Engineer: The target is a PIN domain-containing protein from Archaea: MFLIDTNIFLEIMLQQEKKEKCKRFLRENIGKLKISDFSLHSIGVILFKLGKLDYFGKFIEDILPNIDLLALDIDLYKNLPKIVEEMNLDFDDSYHYLLAKSNKLKIVTMDSDFEKIKDVEIIFL

The starting design is an 82-residue minibinder: MTEEEREELREKLRQKFRKVFYKALRLAGNTPPALRMLKFLIKARDEVLETEDIEKLKILLRIAKEILKKIIKDQRERRKKQ

Predicted complex (target, then binder):
Amino acid sequence: MFLIDTNIFLEIMLQQEKKEKCKRFLRENIGKLKISDFSLHSIGVILFKLGKLDYFGKFIEDILPNIDLLALDIDLYKNLPKIVEEMNLDFDDSYHYLLAKSNKLKIVTMDSDFEKIKDVEIIFL
Amino acid sequence: MTEEEREELREKLRQKFRKVFYKALRLAGNTPPALRMLKFLIKARDEVLETEDIEKLKILLRIAKEILKKIIKDQRERRKKQ
Repeated sequence: MFLIDTNIFLEIMLQQEKKEKCKRFLRENIGKLKISDFSLHSIGVILFKLGKLDYFGKFIEDILPNIDLLALDIDLYKNLPKIVEEMNLDFDDSYHYLLAKSNKLKIVTMDSDFEKIKDVEIIFL
Repeated sequence: MTEEEREELREKLRQKFRKVFYKALRLAGNTPPALRMLKFLIKARDEVLETEDIEKLKILLRIAKEILKKIIKDQRERRKKQ
């Protein structure tokens, strides 16, 4: 089961360099994909700022049936300050680390900042 | 510089650009100045996708970093007014 980083979706929607690699990964792993509530919200905010809310509508229509939405258990939020400090990750990355760890998920990302994480499997695209 | 070394440098510059690009998208406010900065950033991204020229990639990365700096400054100025 895979927790997909926000930027994997944006890579596809904004037609970035690695869009085909990202599309292939999602297509090959249908039924095993998770998105965080934070990532879904962030995608919406970014597409709104870019004047591309129609892209958000298509994203929801095309992805929502095939991906599970996850939120961090409220009881775990108290652990985030310590994780930010110990892992030297920003808050967003710390959230996704804890969400993946607590749900035994692999993280799929393009961000090398995740290379320092050793107790969660990282799939680097 | 060998061709292998040049290709490795291109990949490194593109990776740095990608990191700056997504950070700028995340941090930018929803104000006319910030949205103009994002428009310029996207134009720079289009050129990164089209070029193999190392010197052009270096220039585009510098432009992206300056845009991110301005976005961060804009964000800090808005916090002071709250």

Analyst: All structures and outcomes here are computed rather than measured, with each change in binding reflecting how a structure prediction model rates that variant's interface.

Engineer: What does R45M+D46E do in the binder's second helix?

Analyst: It is predicted to impair binding. Binder Arg45 hydrogen-bonds to target Gln16 and the backbone of target Leu14, whereas methionine only grazes Gln16. Position 46 makes no lasting contact with either acid. The lost hydrogen bonds may outweigh the gains elsewhere, including a salt bridge from binder Lys23 to target Asp90. The starting design stays.

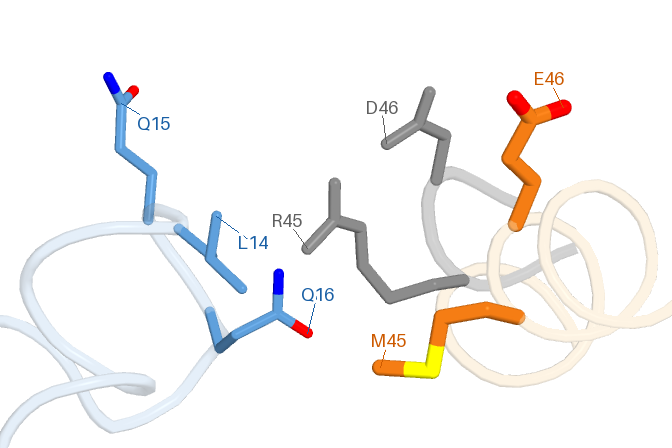
R45M+D46E near target Leu14, Gln15 and Gln16, with old side chains in gray, new ones in orange and target residues in blue. Throughout, dashed lines are the polar contacts of just the one model drawn; the description keeps to bonds found in a majority of the models.

Engineer: How about Y22W+R26S+R45G?

Analyst: The predicted effect is strongly negative, and the binder cannot be placed reliably. In the starting design, its Tyr22 rests against target Asn7 and Leu10 and hydrogen-bonds to Glu11, while its Arg26 pairs with target Asp90 and Asp92. This variant enlarges the ring and removes two interface arginines, so the blame cannot be divided.

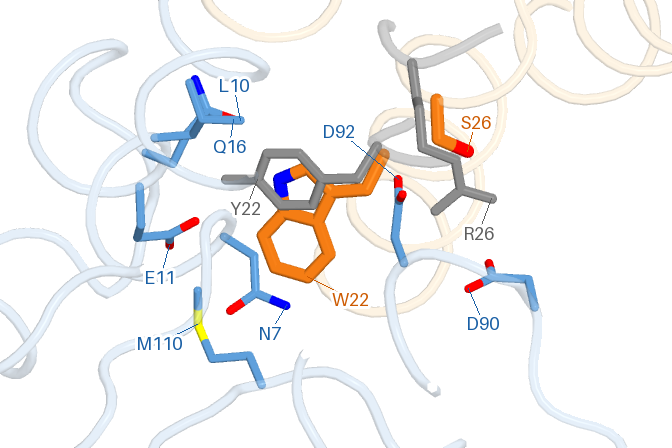
Y22W and R26S with target Asn7, Leu10, Glu11, Asp90 and Asp92.

Engineer: And R18E+F21N+I42V?

Analyst: That comes out far behind in the prediction, with no trustworthy binding arrangement. Binder Arg18 forms salt bridges with target Glu11 and Glu17, which a glutamate would probably repel. The other mutations shrink binder Phe21, which lies against target Leu14 and Gln16, and binder Ile42, which meets target Leu50. Any of them could contribute.

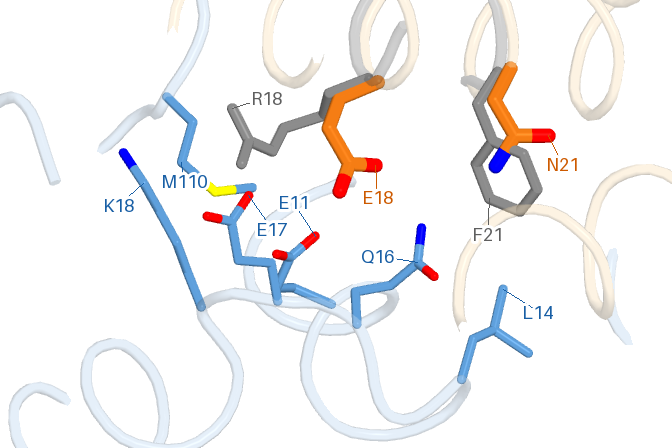
R18E and F21N laid onto the earlier design's pose, near target Glu11, Leu14, Gln16 and Glu17.

Engineer: What happens with G29Q+I42L+R45K?

Analyst: It is predicted to be highly deleterious, leaving the complex uncertain. Lysine keeps the charge of binder Arg45 but lacks its branched hydrogen-bonding group, and leucine reshapes the side chain facing target Leu50. Binder Gly29 only brushes target Lys49, though its loop may need glycine's flexibility. No single cause is isolated.

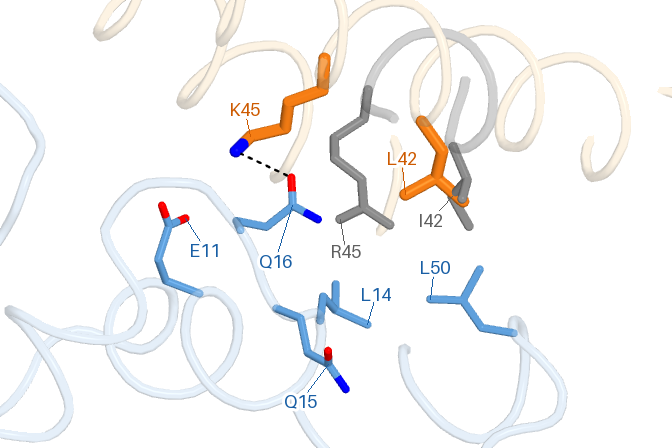
R45K and I42L beside target Leu14, Gln16 and Leu50.

Engineer: What about Y22S alone, in the first helix?

Analyst: This is computed to be very unfavorable, and no dependable complex emerges. Serine keeps a hydroxyl but has neither the ring that covers target Asn7 and Leu10 nor the reach that tyrosine uses to bond with target Glu11. Since it is the only mutation, binder Tyr22 looks like an anchor.

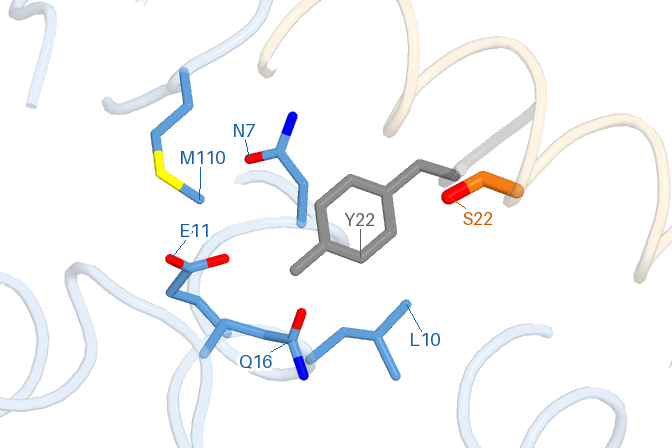
Y22S with target Asn7, Leu10 and Glu11.

Engineer: How does R26S+A28K+G29A fare, around the binder's first loop?

Analyst: The predicted effect is negative. Binder Ser26 gives up the salt bridges to target Asp90 and Asp92, and position 28 loses its backbone hydrogen bond to target Lys49, which Ala29 merely skims. Binder Lys23 and Leu27 pick up similar interactions with Asp92 and Lys49, apparently without making up the difference.

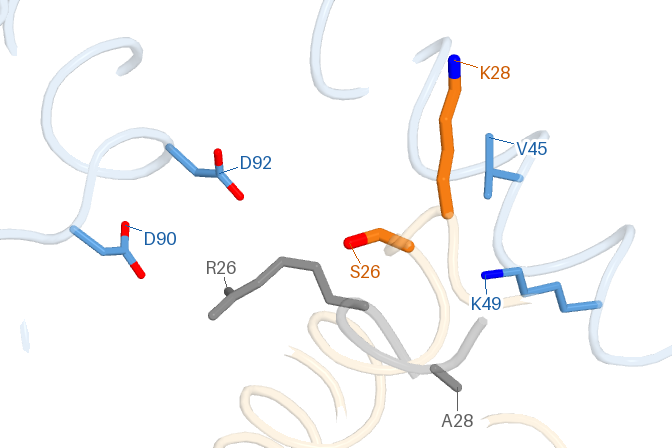
R26S and A28K near target Val45, Lys49, Asp90 and Asp92.

Engineer: What does K19Q+I42S give?

Analyst: It falls behind the starting design in the prediction. Binder Lys19 pairs with target Asp113, while neutral glutamine just leans on Asp111. Binder Ser42 leaves target Leu50, although binder Phe21 now reaches it, and binder Arg45 loses its hydrogen bond to target Gln16. Losing either the charge or the hydrophobic side chain could be responsible.

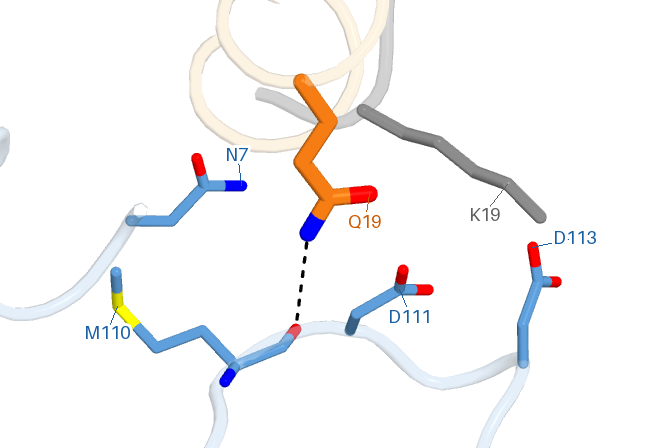
K19Q beside target Asp111 and Asp113.

Engineer: And M37L+I59E, in the second and third helices?

Analyst: The pair is predicted to improve binding, so it becomes the best design so far. Neither position has a persistent target contact before or after, and binder Ile42 even loses touch with target Leu50. The contacts do not explain the gain.

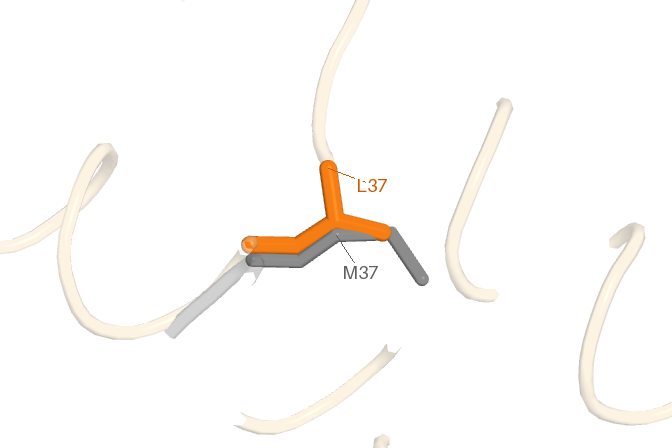
M37L, with no target residue near enough to draw.

Engineer: On that background, what does F21P+L25V do?

Analyst: It is predicted to impair binding severely, and the binder's placement becomes unreliable. Its Phe21 sits against target Gln16, and its Leu25 against target Ile46 and Leu50, with a backbone hydrogen bond to Lys49. Proline tends to break helices, and valine is shorter and less suited to them than leucine, so both shape and contact may suffer.

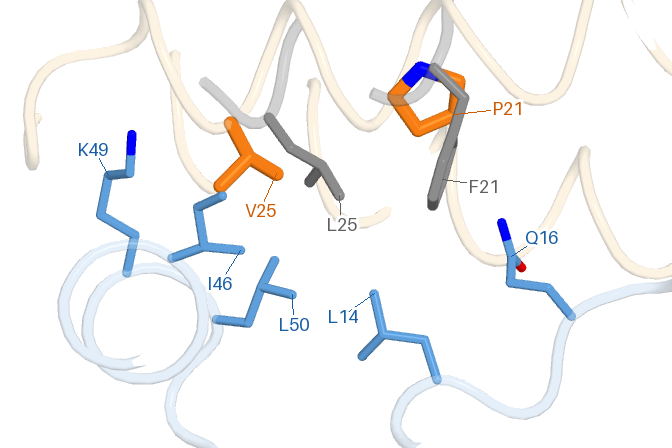
F21P and L25V laid onto the earlier design's pose, near target Gln16, Ile46, Lys49 and Leu50.

Engineer: What about F21R by itself?

Analyst: The predicted effect is strongly negative. The arginine loses the ring's contact with target Gln16 and hardly reaches Leu50. Binder Arg14 also stops resting on target Glu17, and binder Arg18 on target Lys18 and Met110. The aromatic ring may help seat this whole stretch of helix.

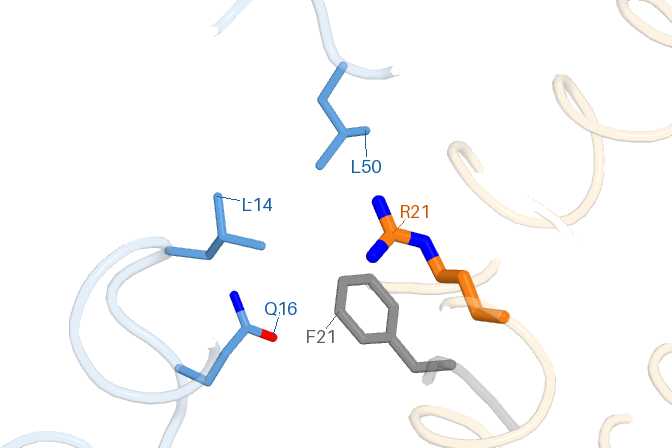
F21R with target Leu14, Gln16 and Leu50.

Engineer: How does E11F in the binder's first helix turn out?

Analyst: It is predicted to be beneficial and is carried forward. Binder Glu11 paired with target Lys18 but sat close to the like-charged Glu17. Phenylalanine lies against both, and against target Met110. The binder shifts, its Gln15 gaining a hydrogen bond to target Glu11 and its Lys16 one to target Ser112. Removing repulsion and covering nonpolar surface plausibly outweigh the lost salt bridge.

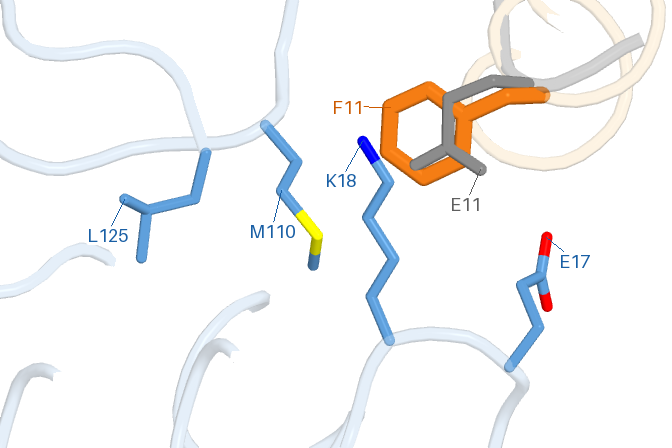
E11F, with the old binder laid onto the new pose, near target Glu17, Lys18, Met110 and Leu125.

Engineer: What comes of E8K+V48L+R78Y?

Analyst: It is predicted to be neutral, so it is not kept. These positions, one in each helix, have no sustained contact with the target in either form. Binder Phe11 loses contact with target Glu17, and binder Gln15 its bond to target Glu11, at no evident cost.

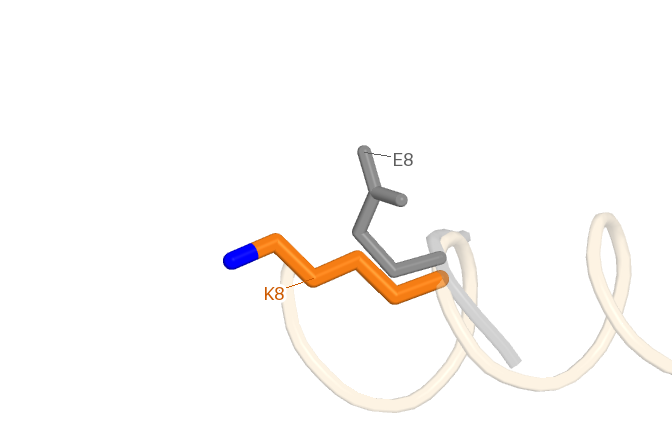
E8K, with no target residue close enough to show.

Engineer: And F21V?

Analyst: That is computed to be unfavorable. In the best design so far, binder Phe21 rests on target Leu50. Valine no longer holds that contact, and binder Tyr22 loses a hydrogen bond it now makes to target Gln16. Together with the arginine result, this suggests that position 21 needs both bulk and nonpolar character.

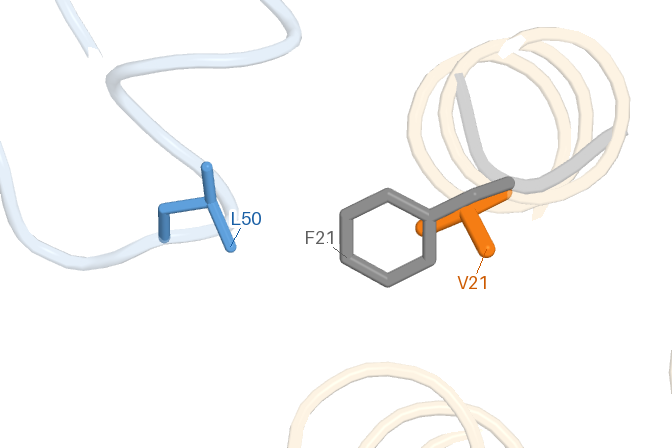
F21V beside target Leu50.

Engineer: Does F40E, in the second helix, change anything?

Analyst: Predicted binding is about the same, and the mutation is left out. Neither residue at binder position 40 engages the target, which probably explains why such a large chemical change matters so little.

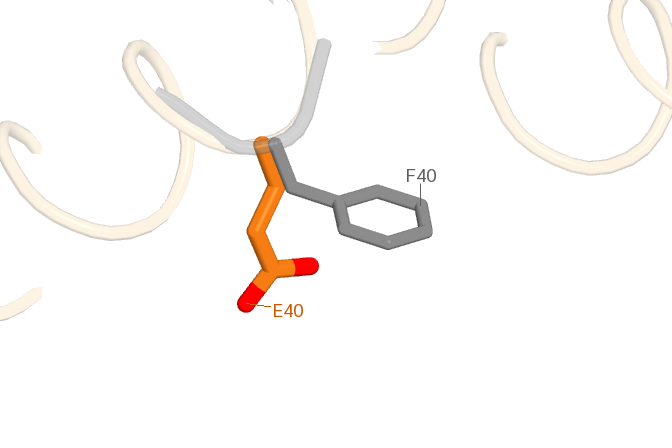
F40E, with no target residue within drawing range.

Engineer: What about F11Y+K16R+R18Q?

Analyst: It comes out far behind in the prediction. Binder Tyr11 hydrogen-bonds to target Lys18 and the Leu125 backbone but leaves Glu17 and Met110. Binder Arg16 trades target Ser112 for a salt bridge to Asp113. Binder Gln18 bonds to target Gln16 but forfeits the salt bridges to Glu11 and Glu17, and binder Phe21 slips off target Leu50. The new polar contacts seem a poor exchange, though no mutation is isolated.

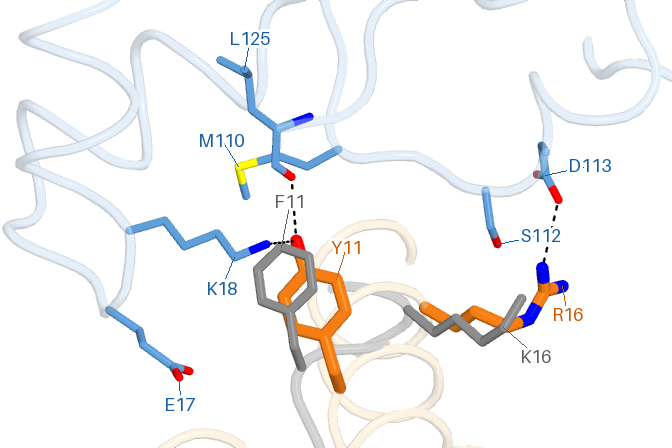
F11Y and K16R with target Glu17, Lys18, Met110, Ser112, Asp113 and Leu125.

Engineer: How does F11E+K19Y+Y22Q do?

Analyst: It is predicted to be highly deleterious, with no credible placement of the binder. It undoes the favorable E11F and removes binder Lys19, which by now pairs with target Asp90, Asp93, Asp111 and Asp113. It also takes away the Tyr22 ring, now nestled against target Leu10, Leu14 and Ile46. Each loss could plausibly hurt.

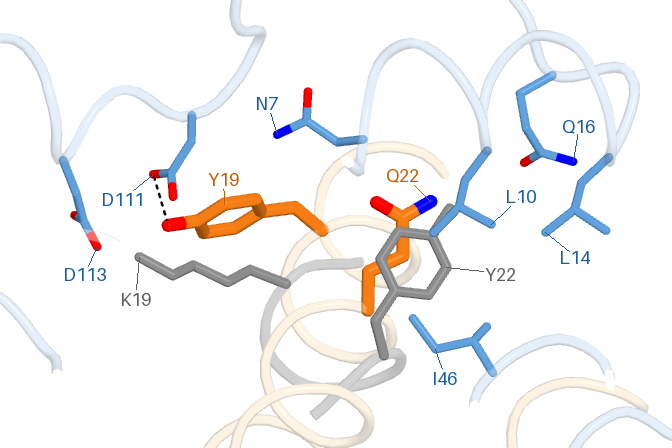
K19Y and Y22Q near target Leu10, Leu14, Ile46, Asp111 and Asp113.

Engineer: And L35R, in the second helix?

Analyst: The predicted effect is negligible, so leucine stays. Binder Leu35 touched target Lys49 in the starting design, but it has no regular partner in the best design so far, and arginine finds none either.

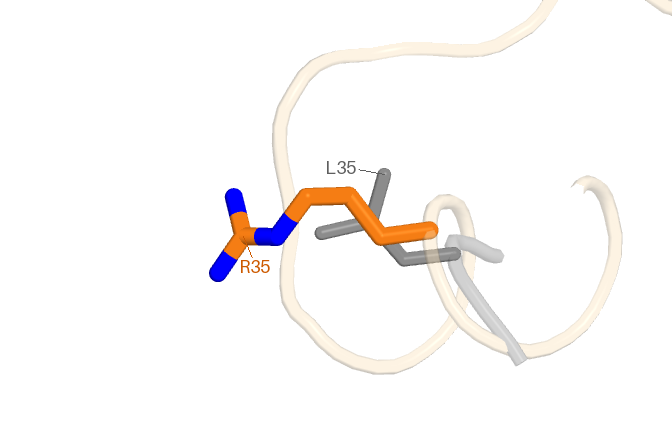
L35R, with no target residue near enough to appear.

Engineer: What does R45F+K70L+Q75E do?

Analyst: It is predicted to improve binding and is kept. Binder Phe45 replaces arginine's hydrogen bond to target Gln16 with close contact against Leu14 and Gln16. Binder Arg18 gains a hydrogen bond to Gln16 as Tyr22 loses one, and binder Leu49 settles against target Gln16 and Glu17. A flat ring may cover this patch better than methionine did on the earlier background. Positions 70 and 75, in the third helix, stay clear of the target, but an indirect contribution cannot be excluded.

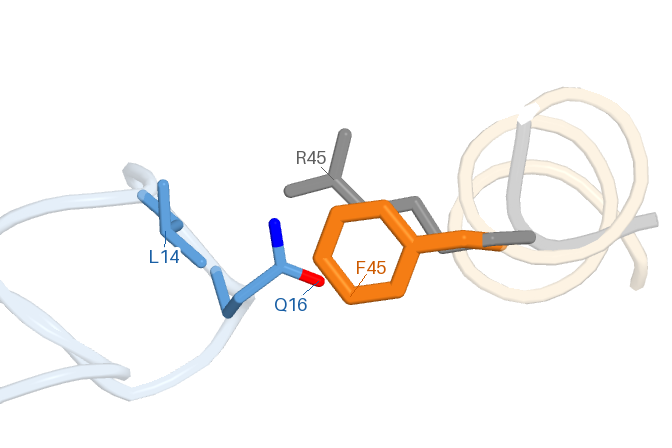
R45F against target Leu14 and Gln16.

Engineer: Which design is best overall?

Analyst: The one carrying E11F+M37L+R45F+I59E+K70L+Q75E, which is far ahead of the start in the prediction and has a confidently modelled interface: MTEEEREELRFKLRQKFRKVFYKALRLAGNTPPALRLLKFLIKAFDEVLETEDIEKLKELLRIAKEILKLIIKDERERRKKQ

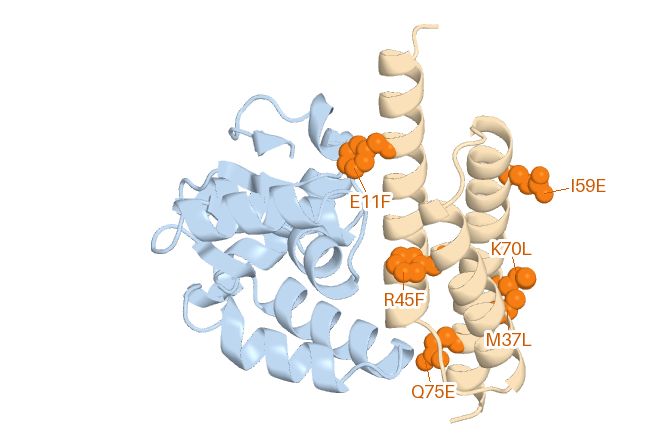
The whole final complex, with the target in pale blue, the binder in pale orange and side chains that differ from the start as orange spheres.

Engineer: What does this target want from a binder?

Analyst: The predictions favor a first helix that combines large hydrophobic side chains with positive charges. Single mutations give the clearest support for binder Tyr22, over target Leu10, Leu14 and Ile46; binder Phe21, on target Leu50; and binder Phe11, across target Glu17, Lys18 and Met110. Binder Leu25 and Ile42 add to the cover of target Leu50, and Phe45 suits target Leu14 and Gln16, though these were only changed in combination.

The same caveat applies to the charges. The predictions favor keeping binder Arg18 by target Glu11 and Glu17, binder Lys19 among target Asp90, Asp93, Asp111 and Asp113, and binder Arg26 by target Asp92, along with the loop whose backbone bonds to target Lys49. They argue against shrinking the rings at binder positions 21 and 22, putting a charge at 21, stripping those basic residues, or placing an acid beside target Glu17.